Biochemist: The target is a class I SAM-dependent methyltransferase from Actinomycetes, possibly a single domain of it: MTWNGDEYQARFDRIAAEGGDVHGEAALVRSFAPATVLDAGCGTGRVAIELARHEIAVVGVDVDEAMLATARRRAPQIRWHRHDLAGLDLGLLFDVVVMAGNVPLFTAPGTEAALVAGVAGHVRPGGRLVAGFSLDRGYTLADYDAHCRAAGLALEARYATWSRAPFADGDYAVSVHRKP

The starting design is a 74-residue minibinder: MSLERQIDVLKTQLEIEKKHLAFLQQRVRRAEEDGLPSDELRAQVAEDKEVIAELKTAIVTIGRELRDAQREAQ

Modelled complex:
């Protein structure tokens, strides 16, 4: 059975209809008051679309054309780009770059450093890279922090959730790195 | 949602698209001046040209929306 972006988006729509919170990522990103955001690994555009509803200029990038087909139908006014994040070079800098869907876990093993370098290269001086991912799949926070540091970013904050719950020994982290 | 904020977002979007366009145009010019020495570079140029065309269309559309919003604010 082949998944498409419409089927993927329908799951989030059901969660929202059942009272679930599907916009915690956008709320955290908005707390930095960005004018511009890159949604790196944007999927069907769930986060990018919510950010754009709050008067932020957003660019979405994903490698999955089926996900982007849904994103383009939902919000044709947003700029959607099909690219691998490893080696990404748009020639642009953003106030915030966000990876909101376990993005580092979906790259080929051994390419995580290149993915982080690609997205980090789009963070303006004084800007932020924000990422949330599960910790039970072998890519550790120590690895992620080392990759961010190699890309010129420093850890600013870490939470257990997109709503800033304190980080402890959990299996999920939301990390904020800043470019000096 | 104020019209002033909508205008600011459209200006920002337009600047993003124009910067992206200029970057890709420069990258294509550089690659073609180098003679397109590899299949990888030729594929990159072909993809960049497709994105350039999309950006030109987007810039026209956003520019029109910006002018319309500015007129409404007067």
């Amino acid at each position: 059975m082949t998944w498409n972006g419409d089927e993927y988006q329908a799951r989030f729509d059901r969660i929202a209809a059942e009272g679930g919170d599907v916009h915690g990522e956008a709320a955290l990103v908005r707390s930095f008051a960005p004018a511009t955001v890159l949604d790196a690994g944007c999927g069907t555009g769930r986060v990018a679309i919510e950010l754009a509803r709050h008067e932020i200029a957003v660019v979405g990038v994903d490698v999955d054309e089926a996900m982007l087909a849904t994103a383009r139908r939902r919000a044709p006014q947003i700029r959607w780009h099909r690219h691998d994040l490893a080696g990404l070079d748009l020639g642009l800098l953003f106030d915030v770059v966000v990876m909101a869907g376990n993005v580092p876990l979906f790259t080929a093993p051994g390419t995580e450093a290149a993915l982080v370098a690609g997205v980090a290269g789009h963070v303006r001086p004084g800007g932020r890279l924000v990422a949330g991912f599960s910790l039970d799949r072998g890519y550790t926070l120590a690895d992620y922090d080392a990759h961010c540091r190699a890309a010129g970013l420093a850890l600013e904050a870490r939470y257990a959730t997109w709503s800033r719950a304190p980080f402890a020994d959990g299996d999920y982290a939301v990390s904020v790195h800043r470019k000096p | 949602m104020s019209l002033e904020r909508q205008i600011d977002v459209l200006k920002t979007q337009l600047e993003i698209e124009k910067k992206h366009l200029a970057f890709l145009q420069q990258r294509v010019r550089r690659a073609e001046e180098d003679g397109l020495p590899s299949d990888e570079l030729r594929a990159q140029v072909a993809e960049d040209k497709e994105v350039i065309a999309e950006l030109k269309t987007a810039i026209v559309t956003i520019g029109r929306e910006l002018r319309d919003a500015q007129r409404e604010a007067q």

Where do they meet?

Structural biologist: Binder helix 1 lies across the target's strand residues Thr36, Ala57 and His81 and its loop residues Glu55, Arg79 and Asp89 to Leu92. Helix 2 also reaches target Arg79 and His81. All the structures and binding effects we discuss are computed rather than measured.

Biochemist: Each trial modifies the best binder so far, the incumbent. Does the replacement H20N damage the interface?

Structural biologist: Yes, predicted binding suffers badly. Binder His20, in helix 1, hydrogen-bonds to target His81 and rests against it, Leu90 and Leu92. With asparagine, no reliable complex emerges. The smaller amide may be unable to fill the ring's place.

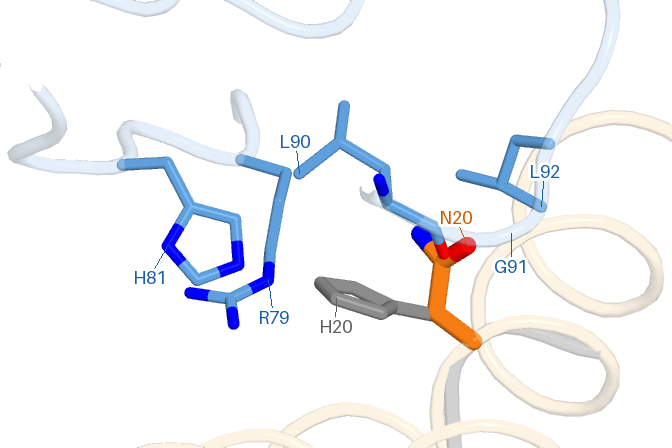
H20N overlaid on the earlier pose, with the old side chain gray, the new one orange, and target Arg79, His81, Leu90 and Leu92 blue. These views use one predicted model apiece and draw its polar contacts as dashes; only those that persist from model to model count as bonds in the text.

Biochemist: Up, down or flat: binding after Q13Y?

Structural biologist: Up, by prediction, making this the incumbent. Like glutamine, tyrosine at this helix 1 position touches target Ala57, but it adds a hydrogen bond to the backbone of target Val58, which plausibly steadies the helix.

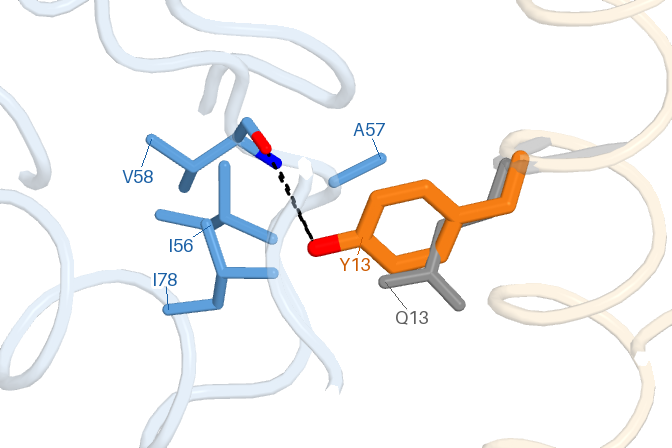
Q13Y beside target Ala57 and Val58.

Biochemist: Does F23L do anything to binding at all?

Structural biologist: Yes, it greatly weakens predicted binding. Binder Phe23, on helix 1, covers the target loop of Asp89, Leu90 and Gly91. The leucine variant finds no convincing placement, suggesting that a flat ring suits this loop better than a branched hydrocarbon.

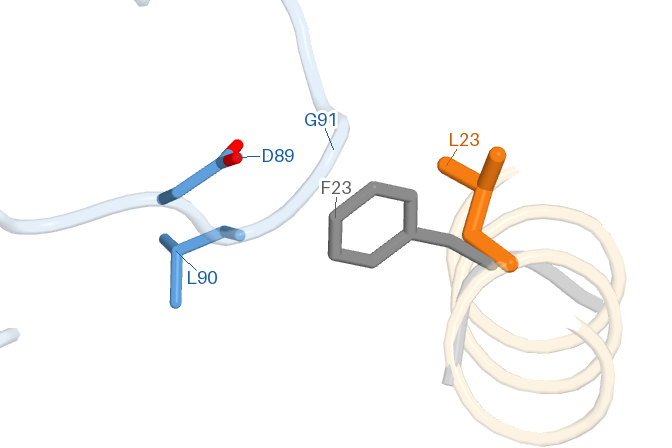
F23L on the earlier pose, with target Asp89, Leu90 and Gly91.

Biochemist: Would the E47Q variant bind more weakly than the incumbent, or more strongly?

Structural biologist: More weakly, the prediction says. Binder Glu47, in helix 2, only grazes target Arg82 and His83, while glutamine hydrogen-bonds to that arginine's backbone. Losing a negative charge near the arginine may cost more than the bond returns.

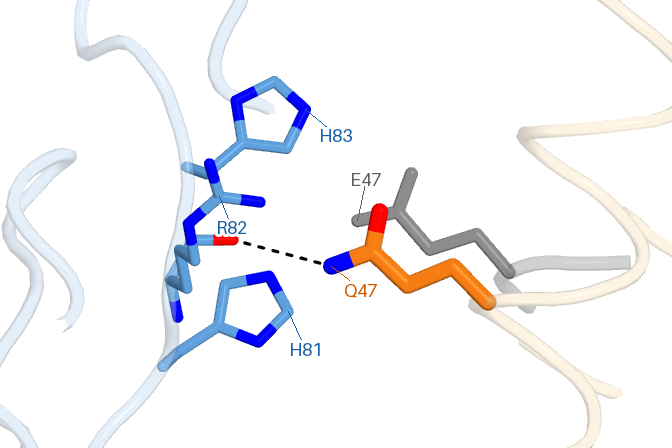
E47Q near target His81, Arg82 and His83.

Biochemist: Is complex formation favoured or disfavoured by F23R?

Structural biologist: Strongly disfavoured, as modelled. The binder gives up its ring against target Asp89 to Gly91 and has no dependable pose. Arginine could in principle pair with the aspartate, but charge apparently cannot substitute for shape.

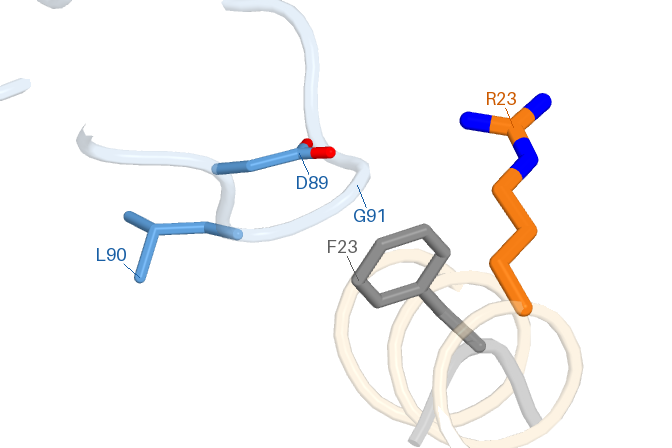
F23R on the earlier pose, facing target Asp89 to Gly91.

Biochemist: Can you tell me whether R5W harms the interface?

Structural biologist: It does, with a large expected loss of binding. Binder Arg5, early in helix 1, lies against target Glu55 and forms a salt bridge with it. Tryptophan leaves the docking uncertain, perhaps because it cannot supply that charge pair.

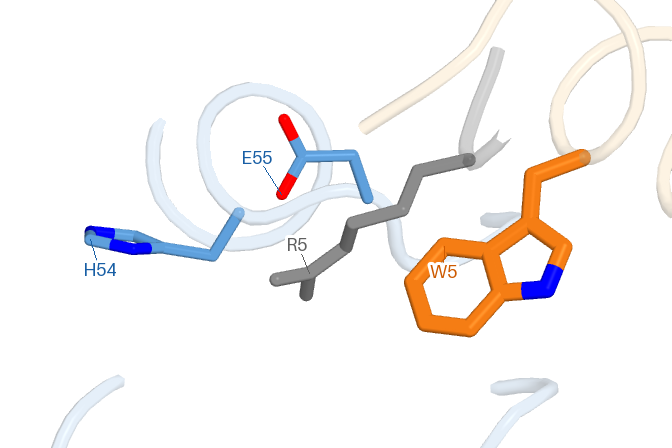
R5W on the earlier pose, beside target His54 and Glu55.

Biochemist: Is binding up, down or flat with K19L and L55F together?

Structural biologist: Far down, by prediction. Binder Lys19 in helix 1 contacts target Leu92, and binder Leu55 in helix 2 contacts target Arg79. The double variant has no trustworthy pose, and neither replacement can be singled out.

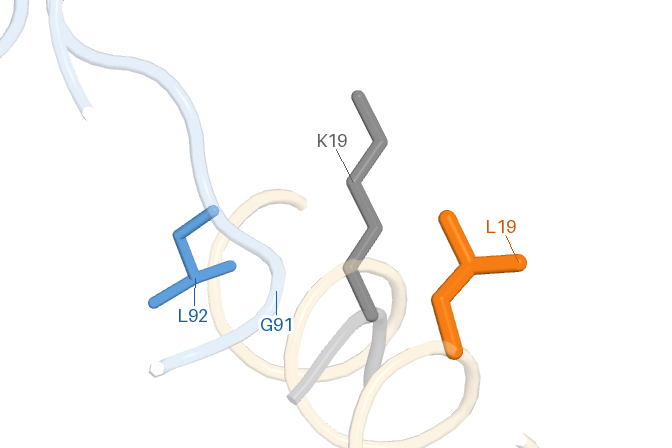
K19L on the earlier pose, near target Gly91 and Leu92.

Biochemist: Does combining I16V and F23H affect binding?

Structural biologist: Yes, computed binding falls sharply. Valine shortens binder Ile16, which meets target Leu92 from helix 1, while histidine changes the ring facing target Asp89 to Gly91. No clear complex results, and this trial alone cannot divide the blame.

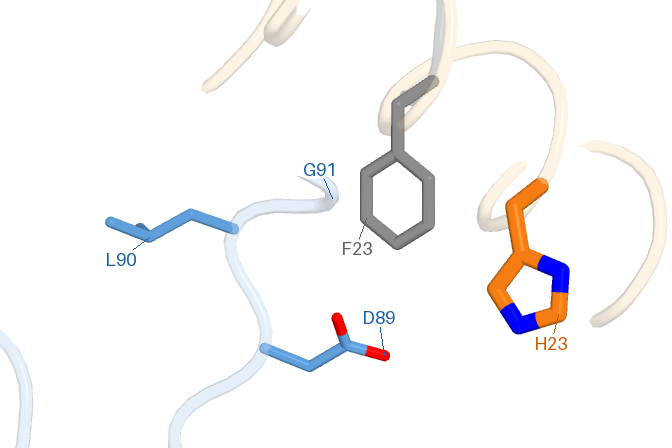
F23H on the earlier pose, against target Asp89 to Gly91.

Biochemist: Would R5L make a weaker or a stronger binder?

Structural biologist: Much weaker, as modelled, with no settled pose. Leucine and tryptophan differ greatly in size, yet both remove the salt bridge to target Glu55, so the lost charge is the likely common cause.

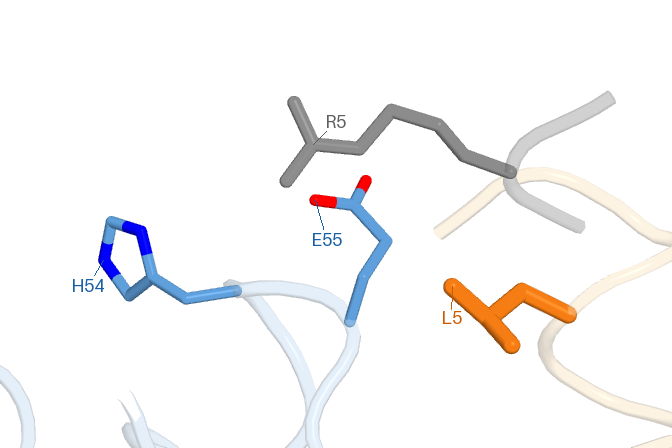
R5L on the earlier pose, with target His54 and Glu55.

Biochemist: Does H20L favour or disfavour the complex?

Structural biologist: It is predicted to disfavour it heavily. In the incumbent, binder His20 hydrogen-bonds to target Arg79 and nestles against it, Leu90 and Leu92. Leucine keeps only the two leucine contacts. Binder Ile16 also loses its packing with target Leu92, as does binder Glu17 with target Arg79. A new salt bridge from binder Glu47 to target Arg82 apparently cannot compensate.

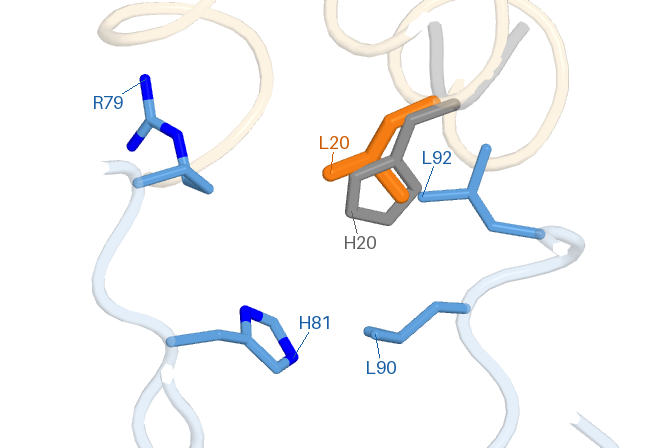
H20L among target Arg79, His81, Leu90 and Leu92.

Biochemist: Does T12I damage the interface?

Structural biologist: No, binding is expected to hold about level, and the incumbent keeps Thr12. Both side chains reach from helix 1 to target Ala57, so the extra hydrocarbon seems to add little.

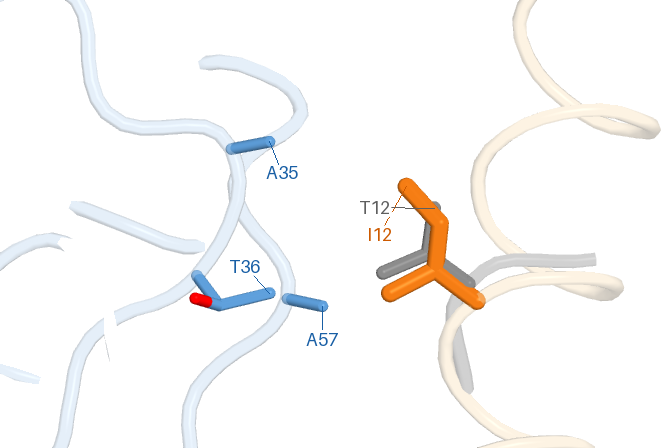
T12I beside target Ala35, Thr36 and Ala57.

Biochemist: Up, down or flat after Y13F?

Structural biologist: Steeply down in predicted binding. Phenylalanine lacks the hydroxyl that links binder Tyr13 to the target's Val58 backbone, and the binder cannot be placed reliably. An aromatic ring here may need that polar anchor.

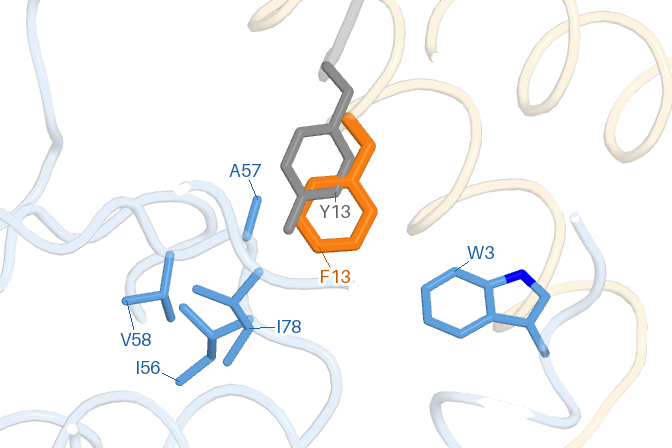
Y13F near target Trp3, Ala57 and Val58.

Biochemist: Does H20K change binding at all?

Structural biologist: Yes, modelled binding is far weaker, and no credible arrangement replaces the histidine's contacts with target Arg79, Leu90 and Leu92. Lysine may be repelled by the arginine. Taken with asparagine and leucine, it suggests that this position needs ring packing and hydrogen bonding together.

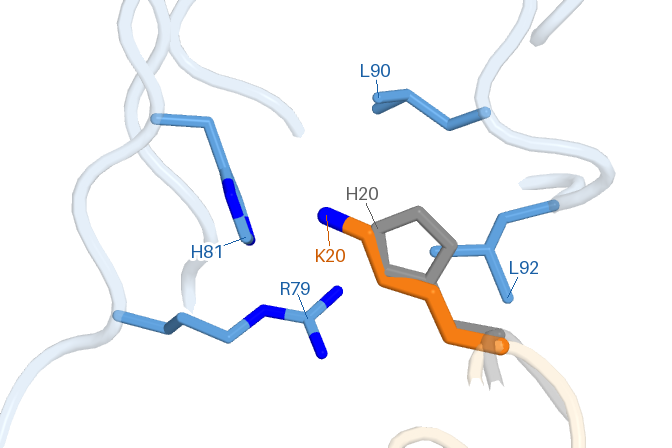
H20K on the earlier pose, among target Arg79, His81, Leu90 and Leu92.

Biochemist: Would the L36G variant be weaker or stronger than the incumbent?

Structural biologist: Probably neither, since predicted binding is roughly equal, and Leu36 stays. This position lies in a binder loop, where neither residue makes lasting contact with the target.

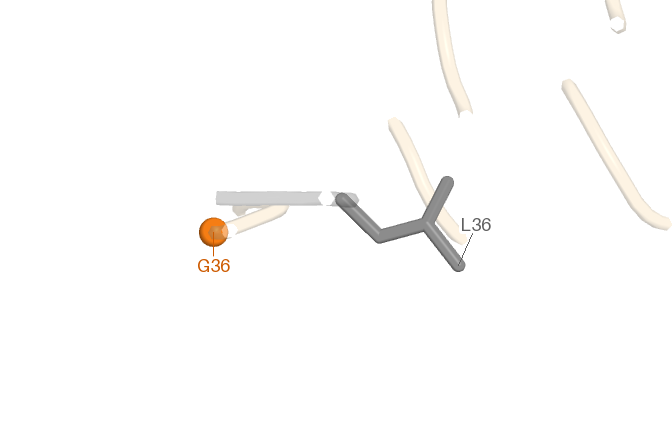
L36G with the old binder laid onto the new pose and no target residue close enough to draw.

Biochemist: Is complex formation favoured or disfavoured by F23H alone?

Structural biologist: Favoured, by prediction, so His23 joins Tyr13 in the incumbent. Histidine keeps a flat ring against target Asp89 to Gly91 and adds hydrogen bonds to Asp89's side chain and backbone, which probably explains the gain. The pose shifts, with target Arg79 gaining a salt bridge to binder Asp48 and losing contact with binder Leu55. This also implicates I16V in the earlier paired loss, at least alongside His23.

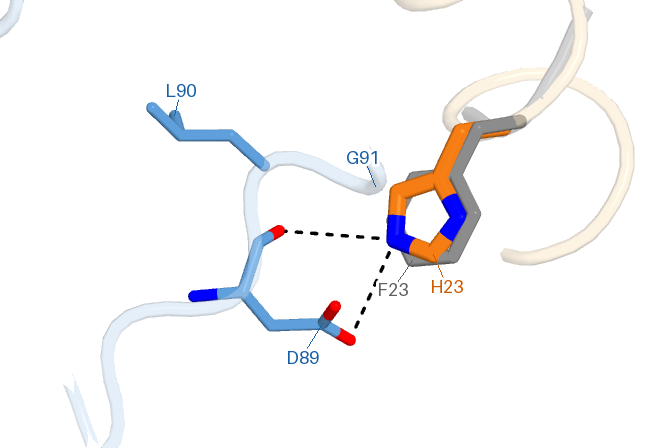
F23H facing target Asp89, Leu90 and Gly91.

Biochemist: Would H23N hurt the interface?

Structural biologist: Yes, binding is expected to suffer severely. Binder His23 both covers the target's Asp89 loop and bonds to it, whereas asparagine yields no secure pose. Its amide can hydrogen-bond too, so the ring again appears important.

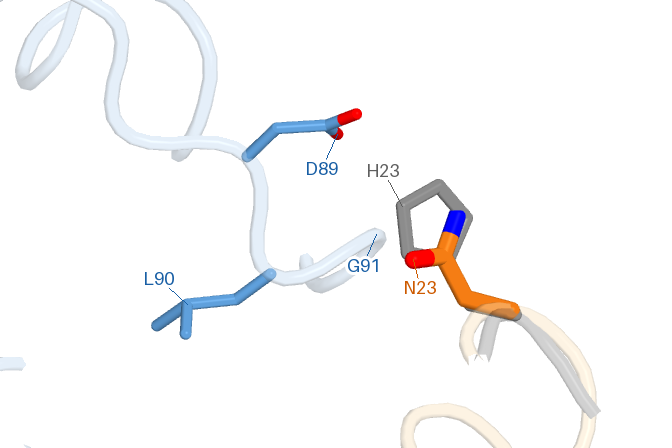
H23N on the earlier pose, beside target Asp89 to Gly91.

Biochemist: And Y13M with R27K: up, down or flat?

Structural biologist: Predicted binding goes up, and both enter the incumbent. In helix 1, binder Arg27 only brushes target Asp89, while lysine forms a salt bridge with it. Binder Met13 still touches target Ala57 but gives up tyrosine's packing and hydrogen bond with target Val58. Perhaps a flexible chain can manage without the anchor that a rigid ring needs. Binder Gln6 and Ile62 also gain contacts with target Gly5 and Asn4, respectively. Neither replacement can take sole credit.

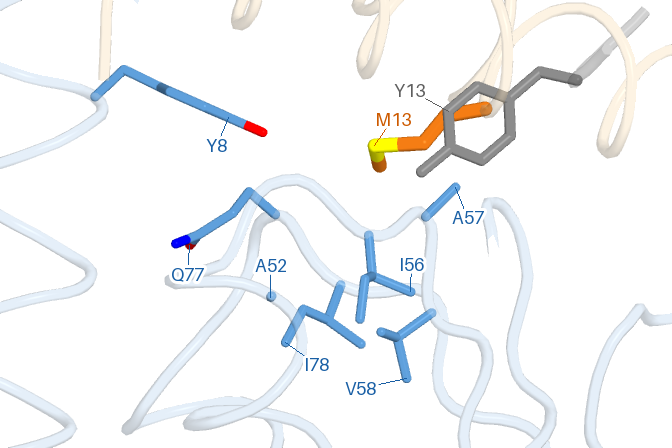
Y13M near target Tyr8, Ala57 and Val58.

Biochemist: Would K27M leave binding weaker or stronger?

Structural biologist: Weaker, as computed, so Lys27 stays. Methionine loses the salt bridge and scarcely reaches target Asp89, which suggests that the charge matters. Binder Gln6 also loses its packing with target Gly5 and Tyr8, and binder Ile62 with target Asn4, although binder His20 gains contact with target His81 and a hydrogen bond to the target's Leu90 backbone.

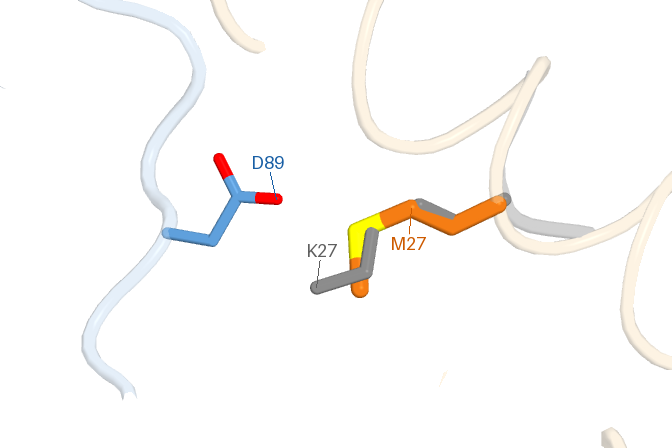
K27M beside target Asp89.

Biochemist: Which design comes out best overall?

Structural biologist: The one carrying Q13M, F23H and R27K, which has a confidently modelled interface and far better predicted binding than the start: MSLERQIDVLKTMLEIEKKHLAHLQQKVRRAEEDGLPSDELRAQVAEDKEVIAELKTAIVTIGRELRDAQREAQ

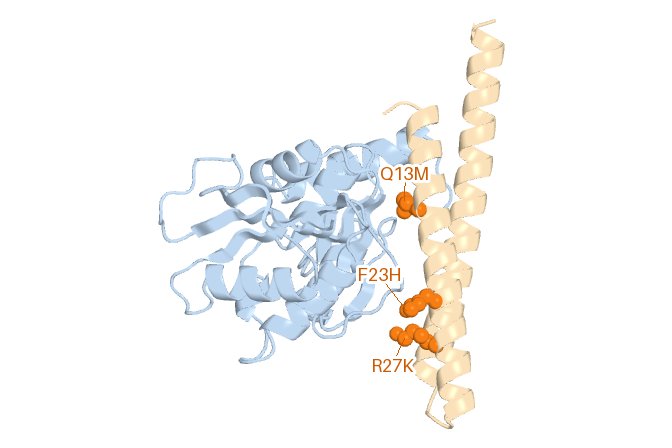
The final complex, with the target pale blue, the binder pale orange, and the side chains changed by Q13M, F23H and R27K as orange spheres.

Biochemist: So what does this target want from a binder?

Structural biologist: The predictions favour a helix that presents rings to the target loop from Asp89 to Leu92, with binder His20 against the leucines and binder His23 both packing and hydrogen-bonding. They also favour complementary charges: binder Arg5 at target Glu55, binder Lys27 at target Asp89, and binder Glu17, Glu47 and Asp48 around target Arg79. Binder Ile16 seems worth keeping against target Thr36 and Leu92, and position 13 accepts tyrosine, or methionine in the company of Lys27.

Binder positions 12 and 36 tolerate the replacements tried. The predictions argue against neutralising positions 5, 27 or 47, removing the ring at 20 or 23, putting phenylalanine at 13, or combining K19L with L55F.